Tuning a minibinder against a MarR family regulator

The starting design is a helical minibinder of 94 residues, modelled against a MarR family transcriptional regulator from Peptoniphilus.

Target sequence: MLDKFNYFSSEVFNIVKNWQKLAGQVMKDFGLNASQLIYMLALYDHDKLNSQELVKISGKDKSDVSRNLNQMIRSGIVEKKSNKKNNYGGSFYLTEKGRLIGSKISEKTMEYIELANKNISRDKKEIFYEVLGALSENIENLTEEKL

Starting design: DDDFDRLLEEFFAALIRFLEDPDPATLAELESFLSKMNKEQFRALLEIFLEAAEAFEAAGYDPDLVDDFYFDLSYDFDLRFGGDDDEEERRRRR

Predicted starting complex, target first:
């Protein structure tokens, strides 16, 4: 029992660590860092996102999200646009430069994902993603329970 | 420090009025208080706001409005001060 838990924990850690290394390789050619991959993919996949949607999709805290978005705005990759009368709030989206970079990042990321799934049957992948989602939600609920 | 504490009290009093009834005059008042803050004071405000955000949401204020305002503050800080160059410089040296 504990031996399987230790195996799970070490393999999850290794997957995250190695994926972050691959993310760094993807982002290096564009002057971005590995931590910005999730924001690029989220903004590339969606027309525009507000602050709450970016926090939810990325799974990162508000200070991390805001800091990275500001860096990407300074780089000319992301644009912030207010849609409200008072000029507060608004949405974020990729600039024309950002969309070109985002398409290349998305393509290279999908190539790594396909290689990572090599020799894994479709049925096993579907079961794995279902279990992964359930486990992720259960663990998140444990951290948010009011005790 | 007494001056900054007083400025913070005025800022958060105006913020509560804004969260209850978003109004251009109240927003201008908030911006006036921000203009009186230096970089260190504004950074401290951002940290204090993050600590206060959960309390505002628990008190029933609109979480989208609270988050929007935080991101606007962070954006204004970056525009005015160019981000936290001291922290970035320290990371580069290490």
């Amino acid at each position: 029992m504990l031996d399987k838990f230790n195996y799970f924990s070490s393999e999850v850690f290794n997957i995250v660590k190695n994926w972050q290394k691959l993310a760094g390789q993807v982002m290096k050619d564009f002057g971005l860092n590995a931590s910005q991959l999730i924001y690029m993919l989220a903004l590339y996949d969606h027309d525009k996102l507000n602050s709450q949607e970016l926090v939810k999709i990325s799974g990162k805290d508000k200070s991390d999200v805001s800091r990275n978005l500001n860096q990407m705005i300074r780089s000319g990759i992301v644009e912030k646009k207010s849609n409200k009368k008072n000029n507060y709030g608004g949405s974020f989206y990729l600039t024309e430069k950002g969309r070109l970079i985002g398409s290349k990042i998305s393509e290279k990321t999908m190539e790594y994902i396909e290689l990572a799934n090599k020799n894994i049957s479709r049925d096993k992948k579907e079961i794995f993603y279902e279990v992964l989602g359930a486990l992720s939600e259960n663990i998140e609920n444990l951290t948010e329970e009011k005790l | 420090d007494d001056d900054f504490d007083r400025l913070l009290e005025e800022f958060f009093a105006a913020l509560i009025r804004f969260l209850e009834d978003p109004d251009p005059a109240t927003l201008a008042e908030l911006e006036s208080f921000l203009s009186k803050m230096n970089k260190e004071q504004f950074r401290a405000l951002l940290e204090i706001f993050l600590e206060a955000a959960e309390a505002f949401e628990a008190a029933g204020y609109d979480p989208d409005l609270v988050d929007d305002f935080y991101f606007d503050l962070s954006y204004d800080f970056d525009l005015r001060f160019g981000g936290d160059d001291d922290e970035e410089e320290r990371r580069r040296r290490r």

The binder meets the target mainly through helix 4. There, F71 nestles among the target's S51, V55, V65, S66, L69 and F92, Y70 lies against the target's K62, and Y75 against its I73 and K80. Acidic binder residues surround this patch: E57 and D67 pair with the target's K62, D68 with K84, D72 with K80, and D78 with R74. From helices 1 and 2, F18 and L27 reach a target loop carrying N86 and Y88.

All structures and outcomes here are computed, with each change judged by how a structure prediction model rates the interface. Every variant is compared with the parent sequence, meaning the best design up to that point.

What do Y70F and Y75D do together in helix 4?

Prediction: Binding is expected to weaken greatly. Y70 rests on the target's K62 and Y75 on I73 and K80, but the model cannot place the variant with confidence. Y70F removes only a hydroxyl, whereas Y75D trades a ring for a short, charged group beside a hydrophobic residue. That makes Y75D the likelier culprit, though the pair cannot prove it. Both are dropped.

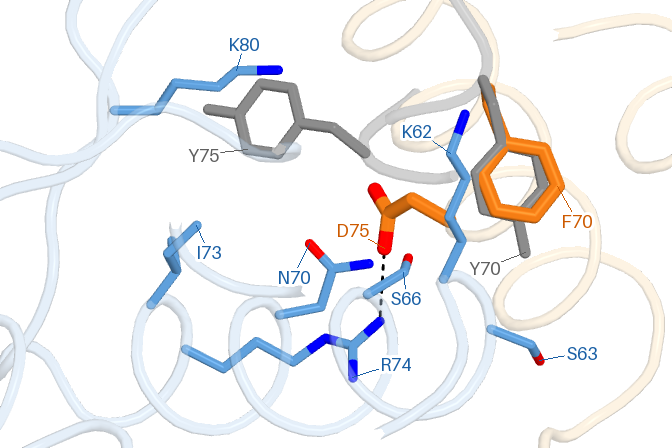
Y70F and Y75D near the target's K62, I73 and K80, with old side chains in gray, new ones in orange and target residues in blue. Only one of the repeated predictions is pictured each time, with dashes for its possible hydrogen bonds; the text counts only contacts that most of the models share.

How does R91W, in helix 5, fare?

Prediction: Predicted affinity stays about level. Neither arginine nor tryptophan keeps in contact with the target, so the larger hydrophobic surface apparently has nothing to cover. R91 stays.

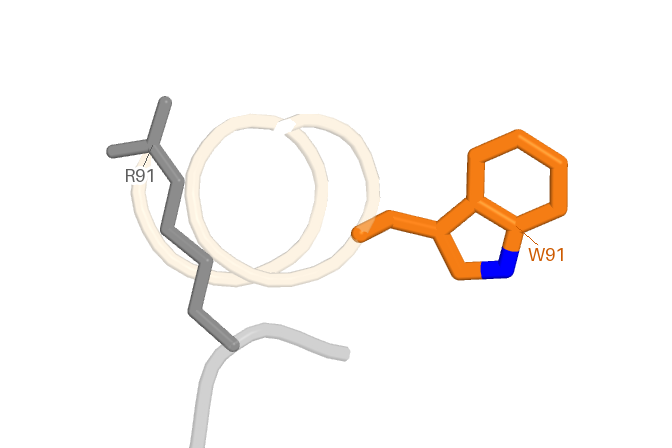
R91W, with the old binder overlaid on the new pose and no target residue near enough to draw.

What about L27F in helix 2, along with D67S in helix 4?

Prediction: This variant is predicted to bind better. Position 27 moves from the target's N86 to Y88, where ring can meet ring. Position 67 gives up its salt bridge to the target's K62, and the small serine instead hydrogen bonds to S51 and fits against Q52. Either change could be responsible, and both enter the parent sequence.

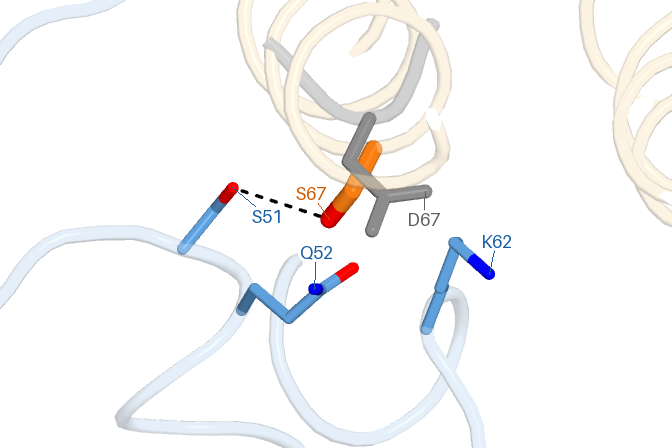
D67S beside the target's S51, Q52 and K62.

What happens with S67W and D78W, both in helix 4?

Prediction: Predicted affinity falls sharply. The parent's S67 hydrogen bonds to the target's S51, while D78 touches N70 and forms a salt bridge with R74. The variant has no reliable docked structure. Tryptophan is probably too bulky for one or both polar sites, and it cannot replace the negative charge. Neither mutation is kept.

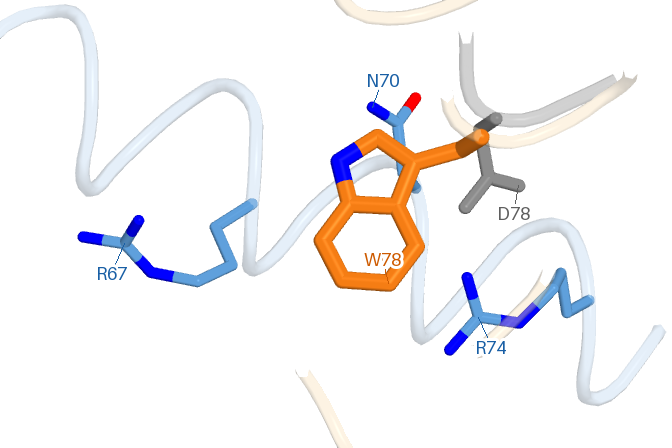
D78W with the target's R67, N70 and R74.

How does the same helix respond to F71Y and D78Y?

Prediction: The model finds binding much less likely. It no longer settles on an arrangement for the two proteins. Tyrosine at 71 would push a hydroxyl into a largely hydrophobic pocket, and tyrosine at 78 would forfeit the salt bridge to the target's R74. Either could be costly, and the parent sequence stands.

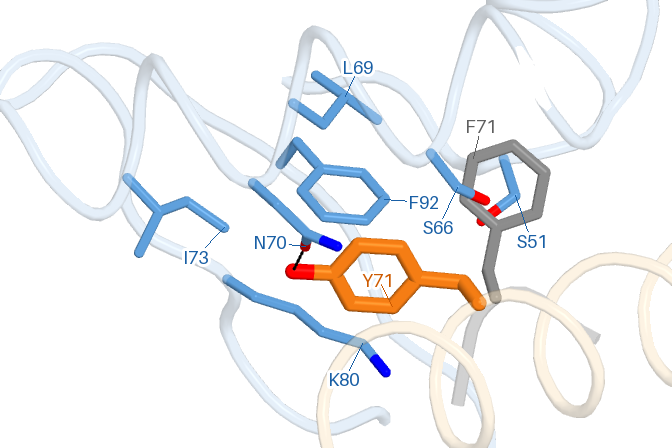
F71Y among the target's S51, S66, L69 and F92.

And F71L by itself?

Prediction: This mutation is predicted to weaken binding severely. F71 reaches the target's S51, V55, K62, V65, S66, L69 and F92, whereas leucine leaves the complex uncertain. Since leucine is also hydrophobic, the pocket seems to need the size and flat shape of the phenyl ring. F71 remains.

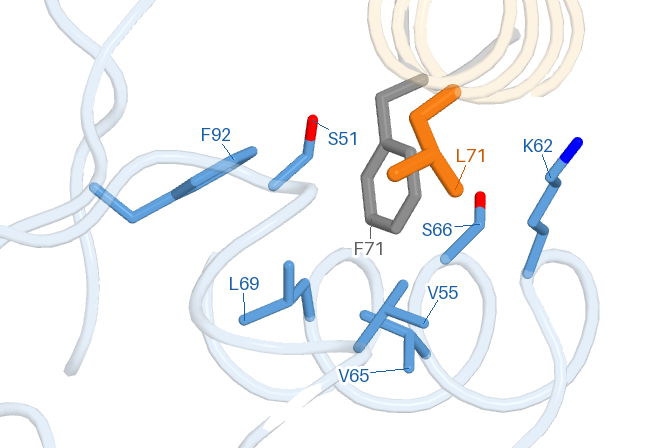
F71L with the target's V55, V65, L69 and F92.

What does D23T do in the loop between helices 1 and 2?

Prediction: Binding is expected to be much the same. D23 only grazes the target's Y88, and threonine makes no lasting contact. The binder's L65 now leans on Y88, with no evident benefit. The mutation is not adopted.

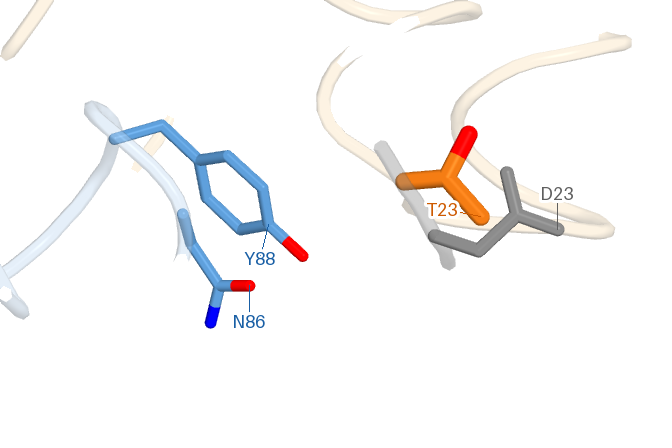
D23T near the target's N86 and Y88.

What follows from D68Y in helix 4 and G83W in the loop after it?

Prediction: The variant is predicted to bind far worse. D68 hydrogen bonds to the target's S51 through both side chain and backbone and sits against G89, while G83 just brushes R74. With the two rings in place, no dependable pose emerges. Crowding at the snug D68 site is a plausible cause, but losing a flexible glycine could matter too. Both are discarded.

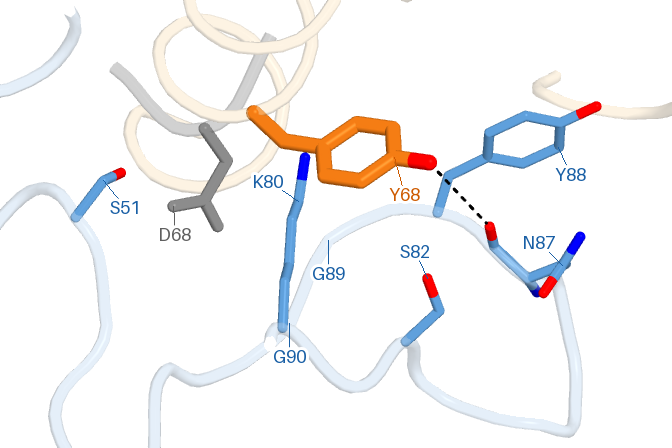
D68Y near the target's S51, Y88 and G89.

What if the loop residue D23 is changed by D23N?

Prediction: Predicted affinity hardly moves. Asparagine skims the target's Y88 as aspartate does, and the binder's L65 again picks up a contact there. Together with D23T, this suggests that the charge at 23 matters little. The parent keeps D23.

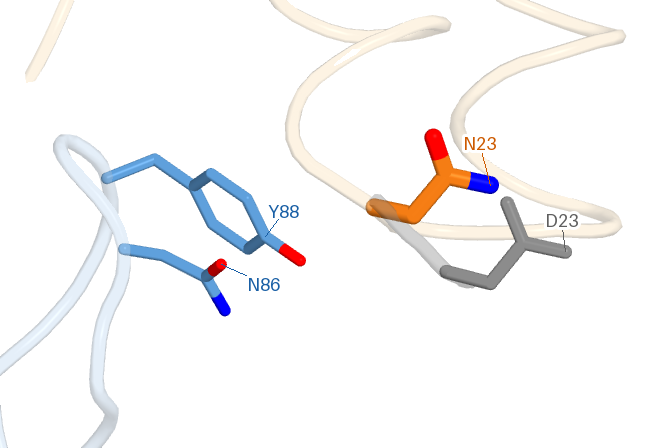
D23N alongside the target's N86 and Y88.

How do L79Q in helix 4 and G83E in the following loop compare with the parent?

Prediction: The pair is predicted to strengthen binding. The contacts do not explain why: position 79 has no steady partner before or after, and position 83 loses its faint touch on the target's R74. An extra negative charge may suit this basic surface, but that is conjecture. Both mutations are carried forward.

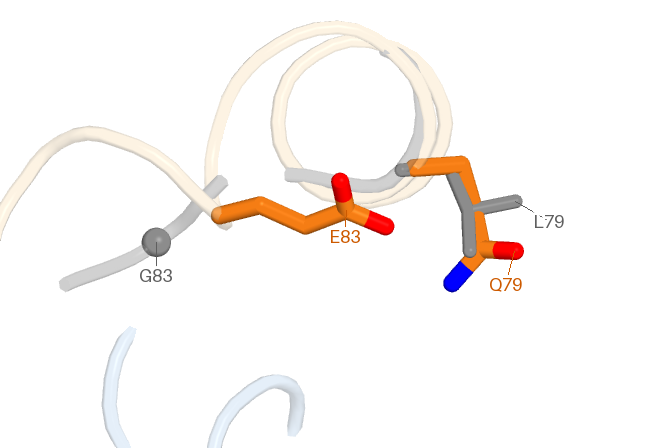
G83E and L79Q, with the old binder overlaid on the new pose and no target residue within drawing range.

What is the effect of F18K in helix 1 with L65F in helix 4?

Prediction: By the model, this variant is less likely to bind. F18 lies against the target's Y88, but K18 only brushes N86, as does F65, at a position that had no steady contact. Nearby, the binder's P22 loses Y88, F69 gains it, and F27 picks up N86. The reshuffle may cover the target's tyrosine less well, though neither mutation is tested alone. Both are set aside.

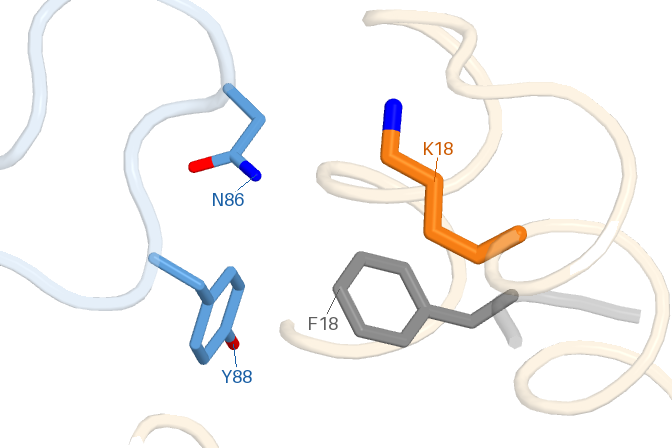
F18K next to the target's N86 and Y88.

What does D64Q do near the start of helix 4?

Prediction: Predicted affinity rises. Aspartate scarcely reaches the target's Q52, while glutamine settles against it. The longer, neutral side chain probably fits this polar edge better. As a single mutation it earns the credit, and it joins the parent sequence.

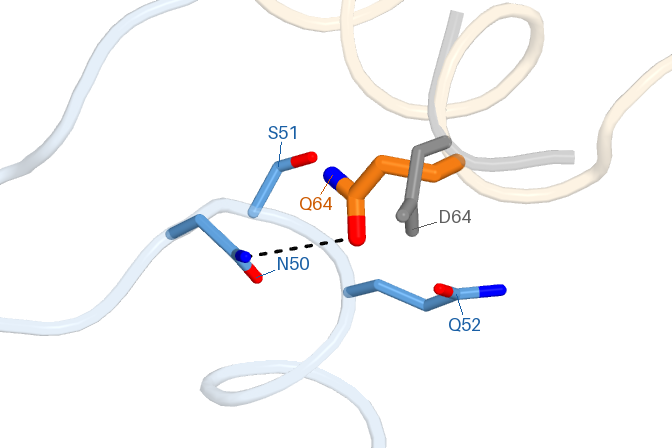
D64Q with the target's N50, S51 and Q52.

How about P63K and Y70L, both in helix 4?

Prediction: Binding is expected to weaken. Y70 covers the target's K62 and S63, but leucine reaches only K62. Lysine at 63 stays as marginal to the target's Q52 as proline is. The binder's L50 gains contact with S63 and its Q64 a hydrogen bond to Q52, evidently without compensating. The smaller side chain at 70 or the loss of a helix-starting proline could be to blame. Neither is retained.

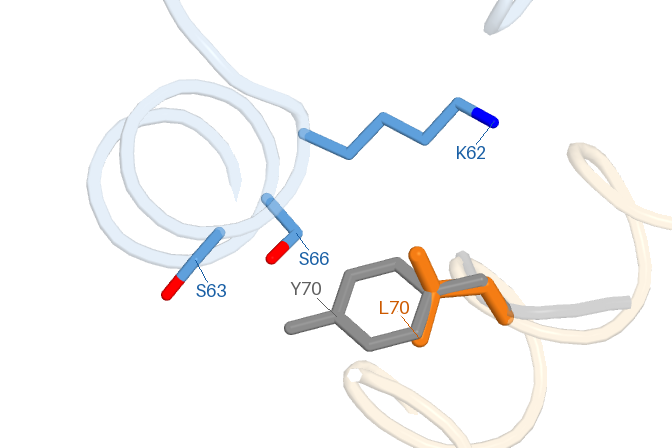
Y70L against the target's K62, S63 and S66.

What happens when helix 4 carries S74R?

Prediction: The variant is predicted to bind worse. Serine hydrogen bonds to the target's S66 and N70. Arginine keeps only the backbone bond to N70 and lies against S66 and R67, bringing positive charges together. The binder's Y75 loses its packing on K80, and D78 its packing on R74, although E83 gains a hydrogen bond to the target's Q71. Both bulk and repulsion probably contribute, so S74 stays.

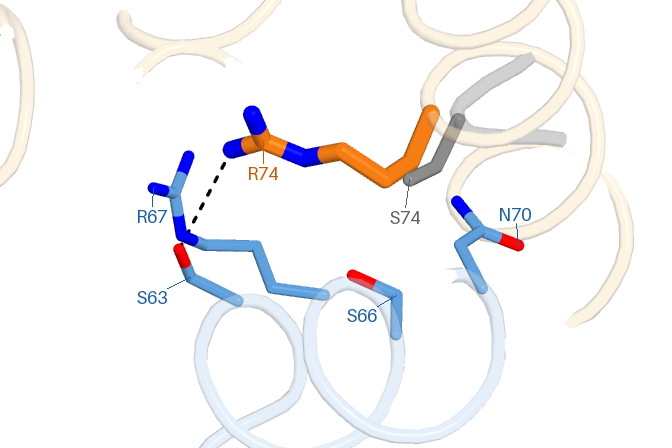
S74R near the target's S66, R67 and N70.

What comes of P22F, in the first loop, combined with P63L in helix 4?

Prediction: Predicted affinity drops. F22 makes fuller contact with the target's Y88 than proline does, and the binder's L65, D68 and F69 also engage it, but F27 loses its hold. Position 63 remains at the fringe of the target's Q52. The contacts give no clear explanation, though removing two prolines may loosen the binder. The parent sequence is unchanged.

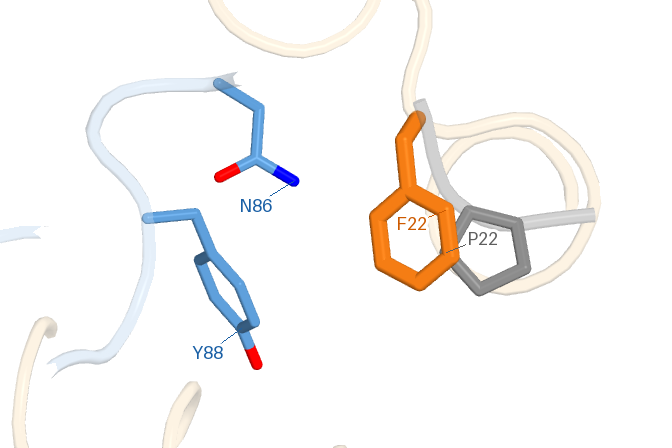
P22F by the target's N86 and Y88.

How do F18M in helix 1 and L50Q in helix 3 perform?

Prediction: The model sees about the same likelihood of binding. Methionine preserves the contact with the target's Y88, which the binder's F69 joins. L50 only grazes the target, whereas Q50 hydrogen bonds to D61 and the backbone of K62 and S63. Such bonds may merely replace bonds to water, or the mutations may offset each other. Neither is taken up.

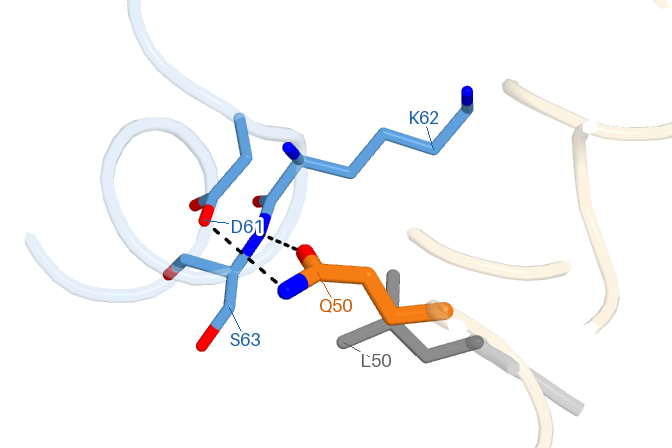
L50Q with the target's D61, K62 and S63.

What about pairing L65H with Y70L in helix 4?

Prediction: This combination is predicted to weaken binding drastically. In the parent, L65 touches the target's Y88 and Y70 spans K62 and S63, but the variant cannot be docked confidently. Y70L cost less when paired with P63K, which hints that polar histidine at 65 adds harm. Both are left out.

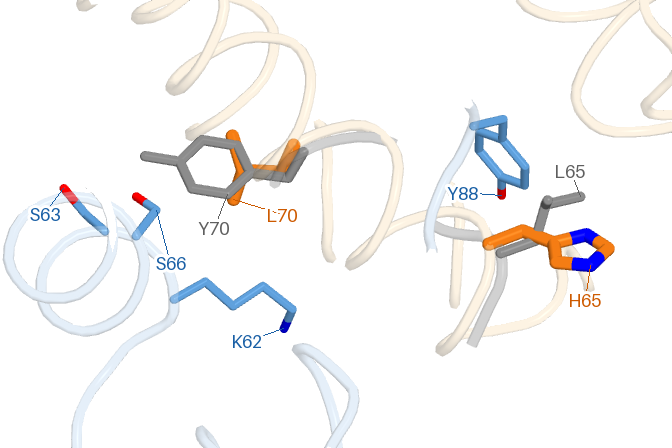
Y70L and L65H with the target's K62, S63, S66 and Y88.

The best design overall is the D64Q variant, which also carries L27F, D67S, L79Q and G83E. It is predicted to bind far better than the starting design, with a confidently modelled interface. In this structure, E83 forms a salt bridge with the target's R74, a contact not seen when it was introduced, and the binder's D85 reaches R67 and Q71.

Final design: DDDFDRLLEEFFAALIRFLEDPDPATFAELESFLSKMNKEQFRALLEIFLEAAEAFEAAGYDPQLVSDFYFDLSYDFDQRFGEDDDEEERRRRR

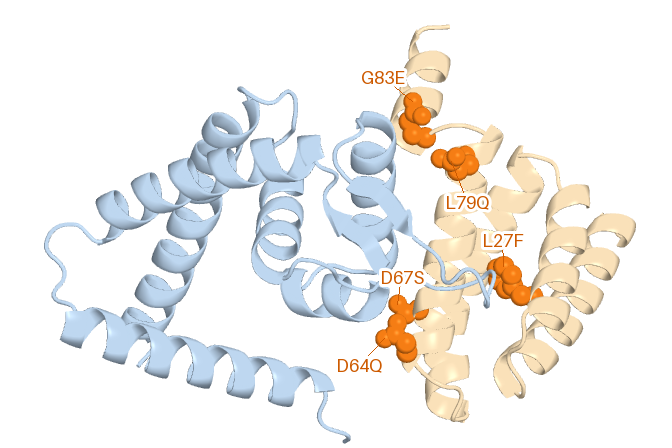
The final complex, with the target in pale blue, the binder in pale orange and side chains that differ from the start as orange spheres.

Against this target, the predictions favor an interface built on helix 4, with phenylalanine at 71 filling the pocket of the target's V55, V65, L69 and F92. They favor small hydrogen bonding side chains at 67, 68 and 74, glutamine at 64 against the target's Q52, and tyrosines at 70 and 75. Hydrophobic residues at 18, 27 and 65 gather around the target's Y88, while acids at 57, 72, 78 and 83 meet its K62, K80 and R74.

The clearest things to avoid, by the model, are leucine at 71 and arginine at 74. Evidence from paired mutations also argues against large rings at 67, 68 and 78, shrinking the tyrosines, and replacing the prolines at 22 and 63. Changes at 23 and 91, which have little or no contact with the target, are predicted to gain nothing.